# Antibody Fv variants against a Caldimicrobium RNA-binding protein

The target was an RNA-binding protein from Caldimicrobium, possibly a single domain of it: MCQAKIWVRVKGEEREVARDITQLEVKGDSLLLKTFFEAPKEIKGRIKEIDFLKGKVIIEADEFPQ

The starting Fv, with heavy and light chains each numbered sequentially: VH: QVQLQESGPGLVKPSETLSLTCTVSGGSINSVFYDWGWIRQPPGKGLEWIGSISHNGRAYYNPSLKSRVTISVDTSKNQFSLKMNSMTAADTAVYYCARGSLDIDPKGVIELPFFFDYWGQGTLVTVSS VL: QSALTQPPSVSGAPGQRVAISCTGSSANIGATGYVHWYQQLPRTAPKLLIYGNSKRASGVPDRFSGSQSGTSASLVITGLQPEDEADYFCQSIDDSLNAYVFGTGTKVTVL

Predicted starting complex, target first:
Amino acid sequence: MCQAKIWVRVKGEEREVARDITQLEVKGDSLLLKTFFEAPKEIKGRIKEIDFLKGKVIIEADEFPQ
Amino acid sequence: QVQLQESGPGLVKPSETLSLTCTVSGGSINSVFYDWGWIRQPPGKGLEWIGSISHNGRAYYNPSLKSRVTISVDTSKNQFSLKMNSMTAADTAVYYCARGSLDIDPKGVIELPFFFDYWGQGTLVTVSS
Amino acid sequence: QSALTQPPSVSGAPGQRVAISCTGSSANIGATGYVHWYQQLPRTAPKLLIYGNSKRASGVPDRFSGSQSGTSASLVITGLQPEDEADYFCQSIDDSLNAYVFGTGTKVTVL
């Protein structure tokens, strides 16, 4: 099953903040990350880059999510 | 409507370099939601992915061809290109450019399977002395 | 040798059902869980037909359907029509090769 790994980039530093993401919803300057069984997680930022082969999504943001 | 068109020579001599360009119209190549691929098909045979490039110039290649392939993008011309060194008769094929896309619906919901949704009409490249 | 195997040909009379298998492995269909299908009419470029296992591309009739289970996928054409005569290719990602891979192709003949 193809599942995304979500990374957040803040001032050049990247951290993986989620994996096994099945859907993303773009809501302006925010993203809602969805998994199969968990409540959606919201991240403020914009998609900057997608590695289609690796299923890696890089979100550029002003701060890392808690 | 997005359209892709291949251009370049139809005949290449053995050991020489193939250069092809794909011109994209009806949409911008400069988008994080797409990447841009080259796929070939030897006559009467199946499809082989050669490589792809993102709007920001990050290219990735079929490992079987990587040593002799370079893909580049020129966002100001809305074009991307293929260079393949050391051509042989086995490289005779129709060469397609194609847009790689993910599933995004009108609400902005994205699923991450990757597929090629628009293709150029293809250009036959024959490798012969 | 291709990472995704399809039968070389299938045939049916108008109105009949044909099915095209796409057999992969744990490194591709089994790892990603997604298969896409392309139709290639004679002397034309491939055209997206089915994506994400079962979703029809714009303009594709509902007589085309797809499914995926384990390391394999299937494309089914019901109500076969003469214009369905074409080559059909499945496509996935292979994690071990780090590459997009296409199936070997199936020629559908309408009798």

All structures and binding effects described here were computed, not observed in experiments.

Mutant 1. The replacements were heavy D35Q, R58N and D103L. D35 had rested against target F52, R58 had formed salt bridges with target E49 and D51, and D103 had no steady contact. With these in place, binding was expected to increase relative to the starting design, and the mutant became the reference. Q35 kept F52 and hydrogen-bonded to the backbone of target I50, N58 hydrogen-bonded to E49, and L103 made no lasting contact. Heavy N56 and Y60 also gained hydrogen bonds, to the target K48 backbone and E49 respectively. This polar network may have outweighed the lost salt bridges.

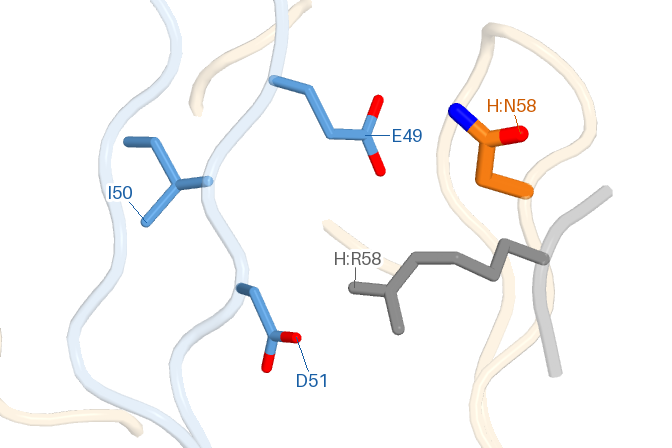
Heavy R58N beside target E49, I50 and D51, with the old side chain gray, the new one orange and target residues blue. Each close-up shows one of several predicted models, with close polar atoms joined by dashes; the discussion ignores those that don't recur across predictions.

Mutant 2. Heavy N58R and E111L were combined with light N98T. N58 had hydrogen-bonded to target E49 and E111 to target Q23, while N98 had grazed target L53. The combination was predicted to impair binding severely, and the reference stood. R58 regained its salt bridges and T98 met target L53 and K54, but L111 left Q23. The new hydrogen bonds of heavy N56 and Y60 also disappeared, so polar losses in separate regions may have added up.

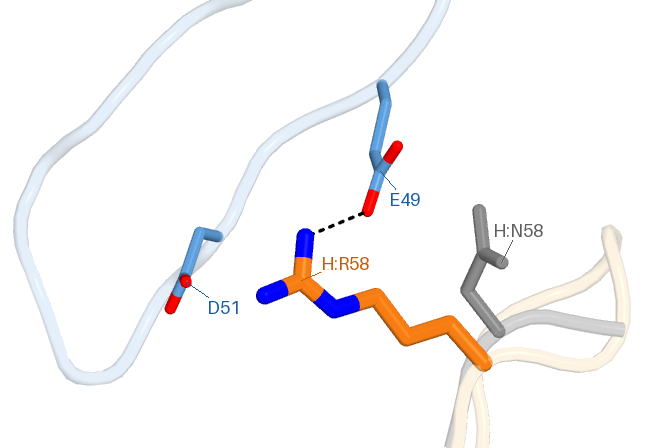
Heavy N58R with target E49 and D51.

Mutant 3. Heavy N58R was made alone, replacing the asparagine bonded to target E49. Predicted recognition of the target was poorer than in the reference. R58 formed a salt bridge with E49, but heavy N56 lost its bond to the target K48 backbone. In this setting, the long side chain apparently cost its surroundings more than its charge repaid.

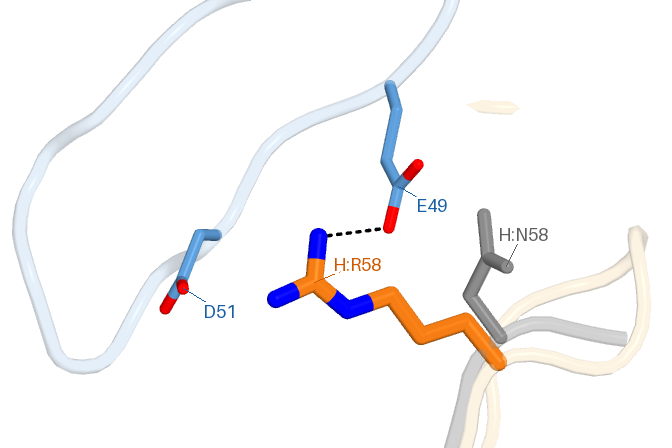
Heavy N58R near target E49 and D51.

Mutant 4. The replacements were heavy S54A, L112A and F114L. S54 had hydrogen-bonded to target E49, L112 had lain against target L24 and I50, and F114 against target F52. Modelled association seemed to deteriorate sharply, and no reliable bound arrangement emerged. Losing a hydroxyl while shrinking hydrophobic side chains in CDR-H3 probably removed too much support, although the individual costs could not be separated.

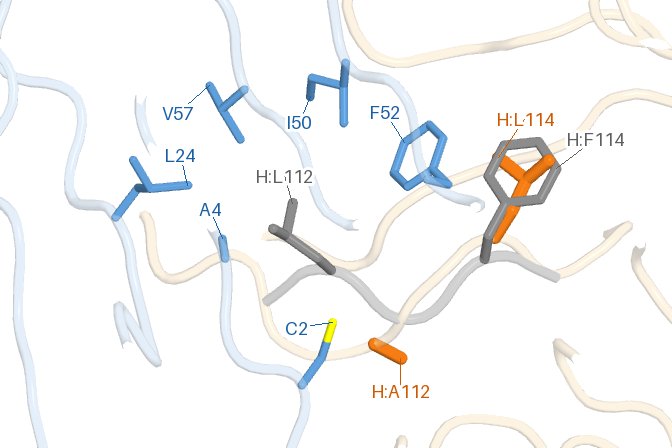
Heavy L112A and F114L, laid onto the earlier design's pose, with target C2, A4, L24, I50, F52 and V57.

Mutant 5. Heavy E111L alone replaced the glutamate that had hydrogen-bonded to target Q23. The predicted affinity was compromised, and the reference was kept. L111 still touched Q23 but could not accept a hydrogen bond from its amide, which suggested that nonpolar contact was a poor substitute here.

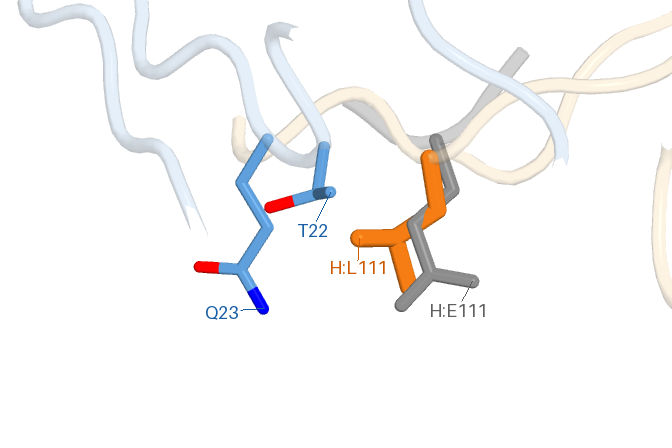
Heavy E111L with target T22 and Q23.

Mutant 6. Heavy V32P was joined by light D95S and Y100L. V32 had contacted target I47, Y100 had leaned on target L53, and D95 had only brushed L53. The set weakened predicted affinity and was not retained. P32 and L100 kept their partners, S95 had none, and some contacts appeared elsewhere. These changes did not clearly explain the decline, though a constrained CDR-H1 or the loss of an aromatic ring beside L53 could have contributed.

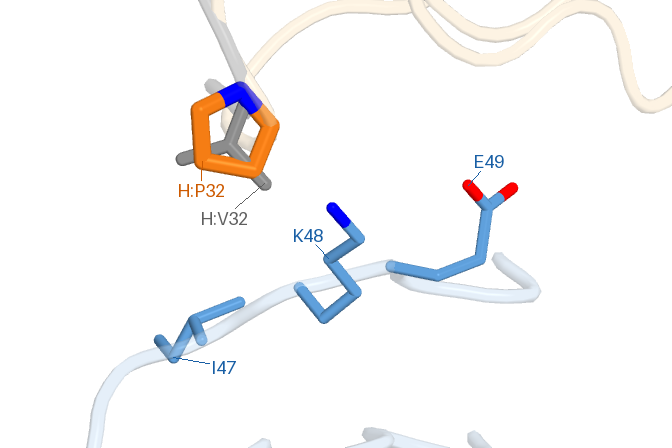
Heavy V32P with target I47, K48 and E49.

Mutant 7. This mutant carried heavy Y60D, heavy E111Q and light Y100F. Y60 had hydrogen-bonded to target E49 and touched target D51, E111 had bonded to target Q23, and Y100 had contacted target L53. Binding was expected to decrease relative to the reference. D60 placed a negative charge close to D51, Q111 touched Q23 without a hydrogen bond, and F100 stayed on L53. Heavy G108 also lost its backbone bond to target V26. Charge repulsion and fewer hydrogen bonds were both plausible causes.

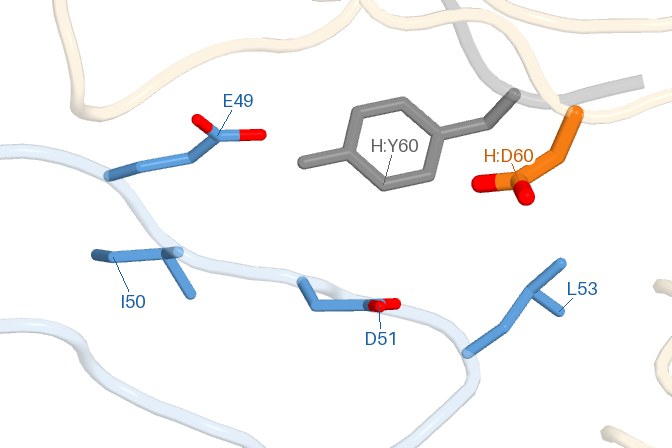
Heavy Y60D with target E49, I50, D51 and L53.

Mutant 8. Heavy N56K and V109G were combined with light A99I. N56 had hydrogen-bonded to target E49 and the K48 backbone, V109 had lain along target Q23 and E25, and A99 had skimmed target L53. Together they were predicted to impair binding greatly, leaving no dependable model of the complex. Glycine may have loosened the stretch of CDR-H3 that paired with the target strand, and lysine may not have fitted the short asparagine's bonding geometry.

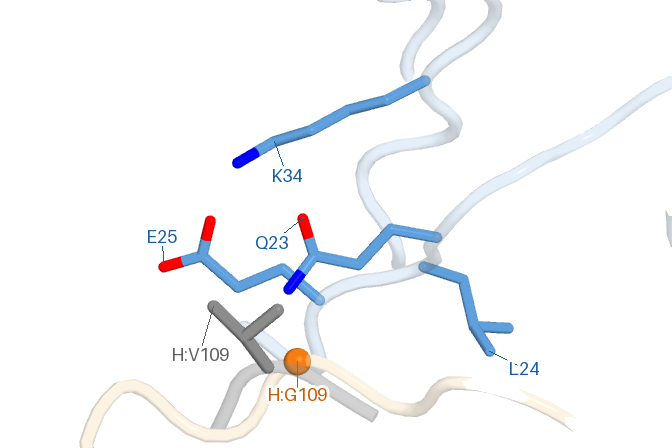
Heavy V109G with target Q23, L24, E25 and K34.

Mutant 9. The replacements were heavy L102Y, heavy F114G and light Y100F. L102 and F114 had both pressed against target F52, and Y100 against target L53. Predicted recognition was far poorer than in the reference, and the binder could not be placed with confidence. Removing one ring and adding another elsewhere probably disrupted the hydrophobic fit around F52, although no replacement was isolated.

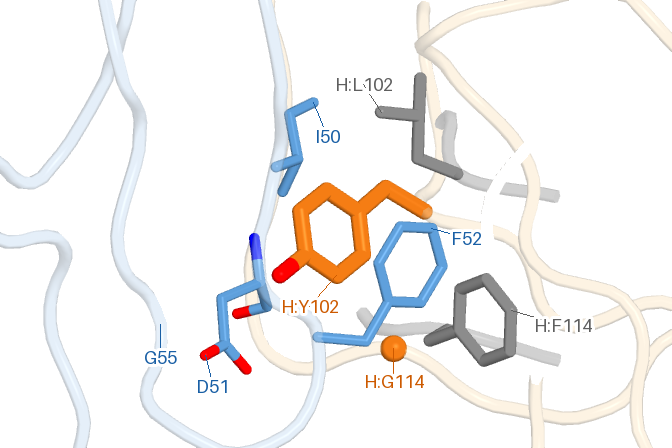
Heavy L102Y and F114G with target I50, D51, F52 and G55.

Mutant 10. Heavy Q35E and N58R were combined with light N98T. Q35 had bonded to the target I50 backbone and touched target F52, N58 had bonded to target E49, and N98 had grazed target L53. Modelled association seemed to improve, and this became the reference. E35 hydrogen-bonded to the F52 backbone despite lying near the like-charged target D51. R58 formed salt bridges with E49 and D51 and took over the I50 backbone bond, while heavy Y60 bonded to D51. T98 contacted L53 and hydrogen-bonded to target K54. Since N58R had scored poorly alone and with N98T in mutant 2, its value appeared to depend on context, perhaps because E35 freed the I50 backbone and balanced the arginine's charge.

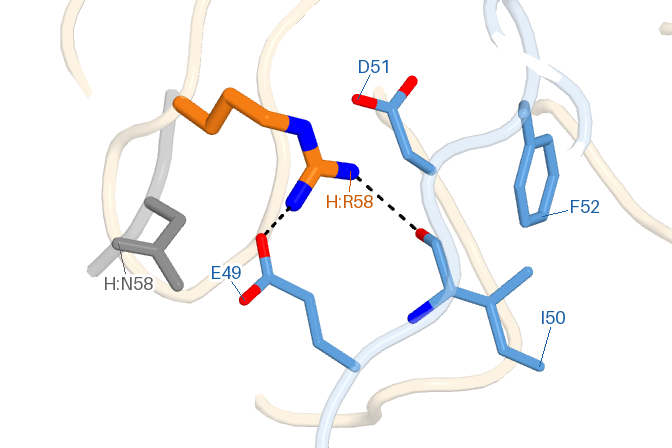
Heavy N58R with target E49, I50, D51 and F52.

Mutant 11. Heavy G100A changed a glycine that had made only marginal contact with target F52. The predicted affinity was improved, and the mutant was carried forward as the reference. A100 now sat against F52, although heavy L102 lost target I50 and light Y34 lost target M1 and C2. The added methyl group probably filled a small gap beside the ring and may also have steadied the base of CDR-H3.

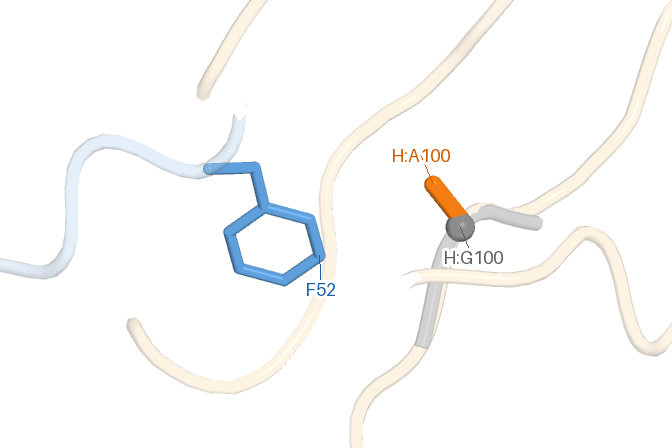
Heavy G100A with target F52.

Mutant 12. Heavy F33L and F114E were combined with light Y100D. F33 had contacted target I50, F114 had covered target I50 and F52, and Y100 had rested on target L53. The set greatly weakened predicted affinity. L33 and D100 scarcely reached the target, E114 kept only F52, and heavy G108 lost its backbone bond to target V26. Trading aromatic rings for carboxylates beside hydrophobic residues probably sacrificed packing and made burial of charge costly.

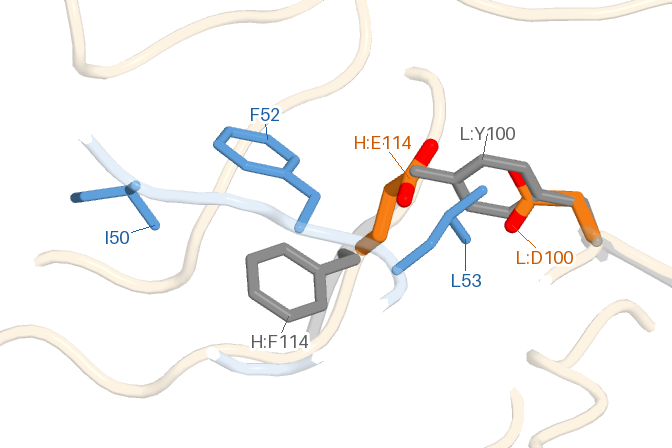
Heavy F114E and light Y100D with target I50, F52 and L53.

Mutant 13. Heavy G108H replaced a glycine that had formed a backbone hydrogen bond with target V26. Binding was expected to decrease relative to the reference. H108 kept that bond and added contact with V26, so the contacts did not account for the result. The loop may have needed a backbone conformation that glycine adopts more easily.

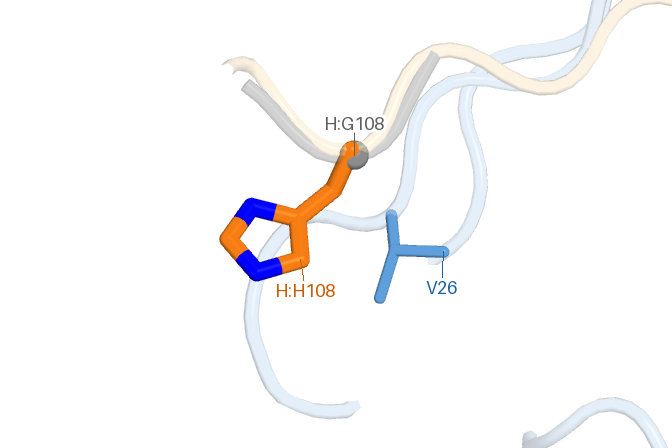
Heavy G108H with target V26.

Mutant 14. Light I93E changed an isoleucine that had nestled against target L53. It was predicted to impair binding, and the reference stood. E93 still reached L53, but light T98 no longer did. A carboxylate was probably a poor neighbor for the leucine, which could offer nothing in return for displaced water.

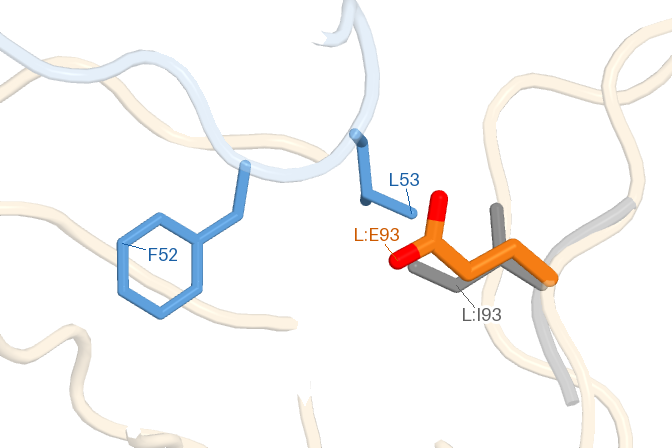
Light I93E with target F52 and L53.

Mutant 15. Heavy S101D was joined by light A31F and Y100L. S101 had brushed target F52, A31 had lain at the edge of target M1 and C2, and Y100 had contacted target L53. Predicted recognition was much poorer than in the reference, with no trustworthy binding pose. Charge near F52, bulk near the target's N-terminus and the missing tyrosine ring were all possible causes.

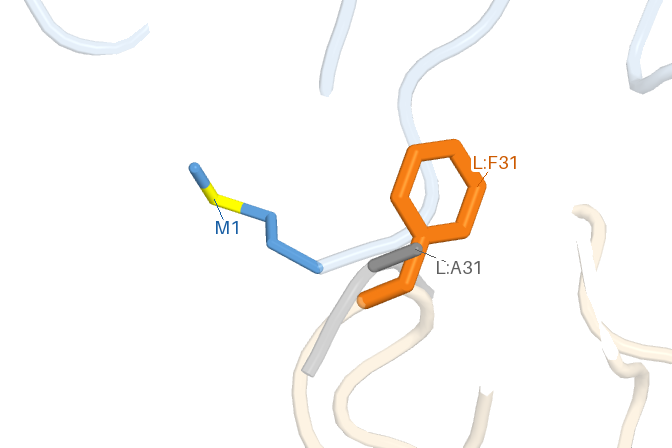
Light A31F with target M1.

Mutant 16. Heavy I110N altered a residue whose backbone had hydrogen-bonded to that of target L24. Modelled association seemed to deteriorate drastically, and no convincing complex was found. Asparagine could in principle make the same backbone bond, so the side chain evidently mattered. Branched, hydrophobic isoleucine probably favored the extended shape needed for strand pairing and helped shield it from water.

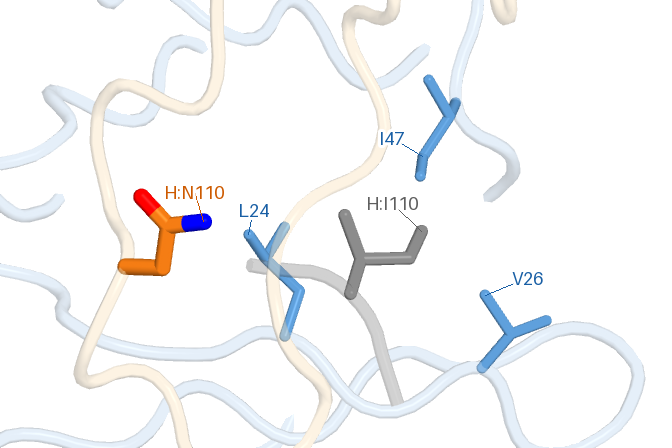
Heavy I110N, laid onto the earlier design's pose, with target L24, V26 and I47.

Mutant 17. The replacements were heavy R58S, heavy A100G and light T98K. R58 had engaged target E49, D51 and the I50 backbone, A100 had touched target F52, and T98 had contacted target L53 and K54. The predicted affinity was severely compromised, and the bound position became uncertain. Serine probably could not span the arginine's network, glycine undid the gain of mutant 11, and lysine may have repelled K54.

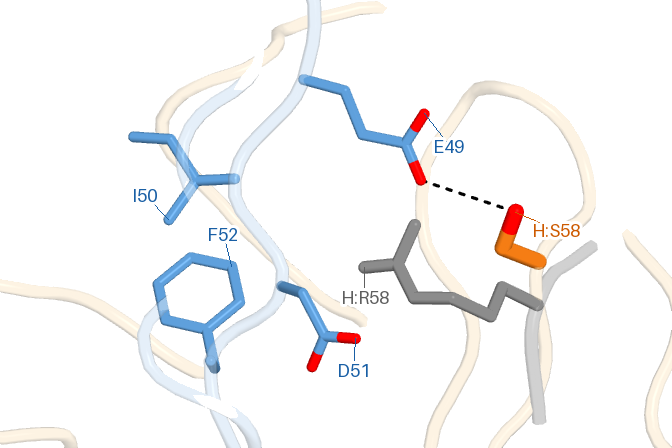
Heavy R58S with target E49, I50, D51 and F52.

Mutant 11 was the best design overall, with a confidently modelled interface and predicted binding far better than at the start. Its net replacements were heavy D35E, G100A and D103L and light N98T, with heavy position 58 restored to arginine.

Its sequence was: VH: QVQLQESGPGLVKPSETLSLTCTVSGGSINSVFYEWGWIRQPPGKGLEWIGSISHNGRAYYNPSLKSRVTISVDTSKNQFSLKMNSMTAADTAVYYCARASLLIDPKGVIELPFFFDYWGQGTLVTVSS VL: QSALTQPPSVSGAPGQRVAISCTGSSANIGATGYVHWYQQLPRTAPKLLIYGNSKRASGVPDRFSGSQSGTSASLVITGLQPEDEADYFCQSIDDSLTAYVFGTGTKVTVL

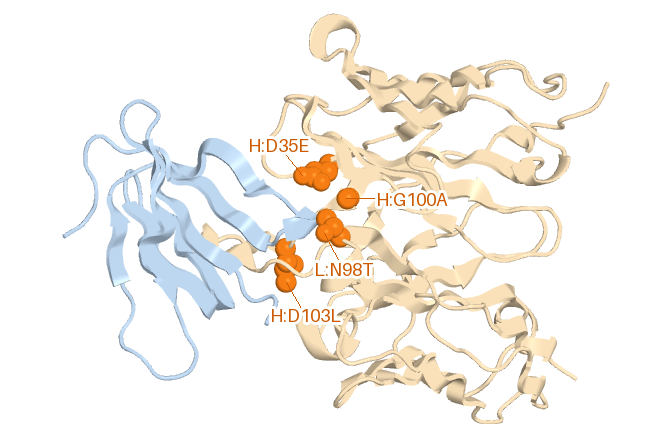
The whole final complex, with the target pale blue, the binder pale orange and side chains differing from the start shown as orange spheres.

The predictions favored a hydrophobic surround for target I50, F52 and L53. Heavy F33 and F114 covered I50, heavy A100, L102 and F114 enclosed F52, and heavy W49 with light I93 and Y100 met L53. Alanine was preferred to glycine at heavy 100 and isoleucine to glutamate at light 93. Every mutant that replaced heavy F114 or light Y100 fared worse, though always alongside other replacements.

At target E49 and D51, the models favored a coordinated polar network of heavy N56, R58 and Y60, with heavy E35 bonding to the F52 backbone nearby and light T98 reaching target K54. Arginine at heavy 58 was favored only in that company. Along target Q23 to V26, they favored backbone pairing with CDR-H3, supported by glycine at heavy 108, a branched hydrophobic residue at 110 and a hydrogen-bonding glutamate at 111, with V109 and L112 alongside.

The predictions argued against new charges beside target F52 and L53 that lack a bonding partner, against shrinking the large hydrophobic side chains, and against assuming that a backbone contact leaves a side chain free to vary.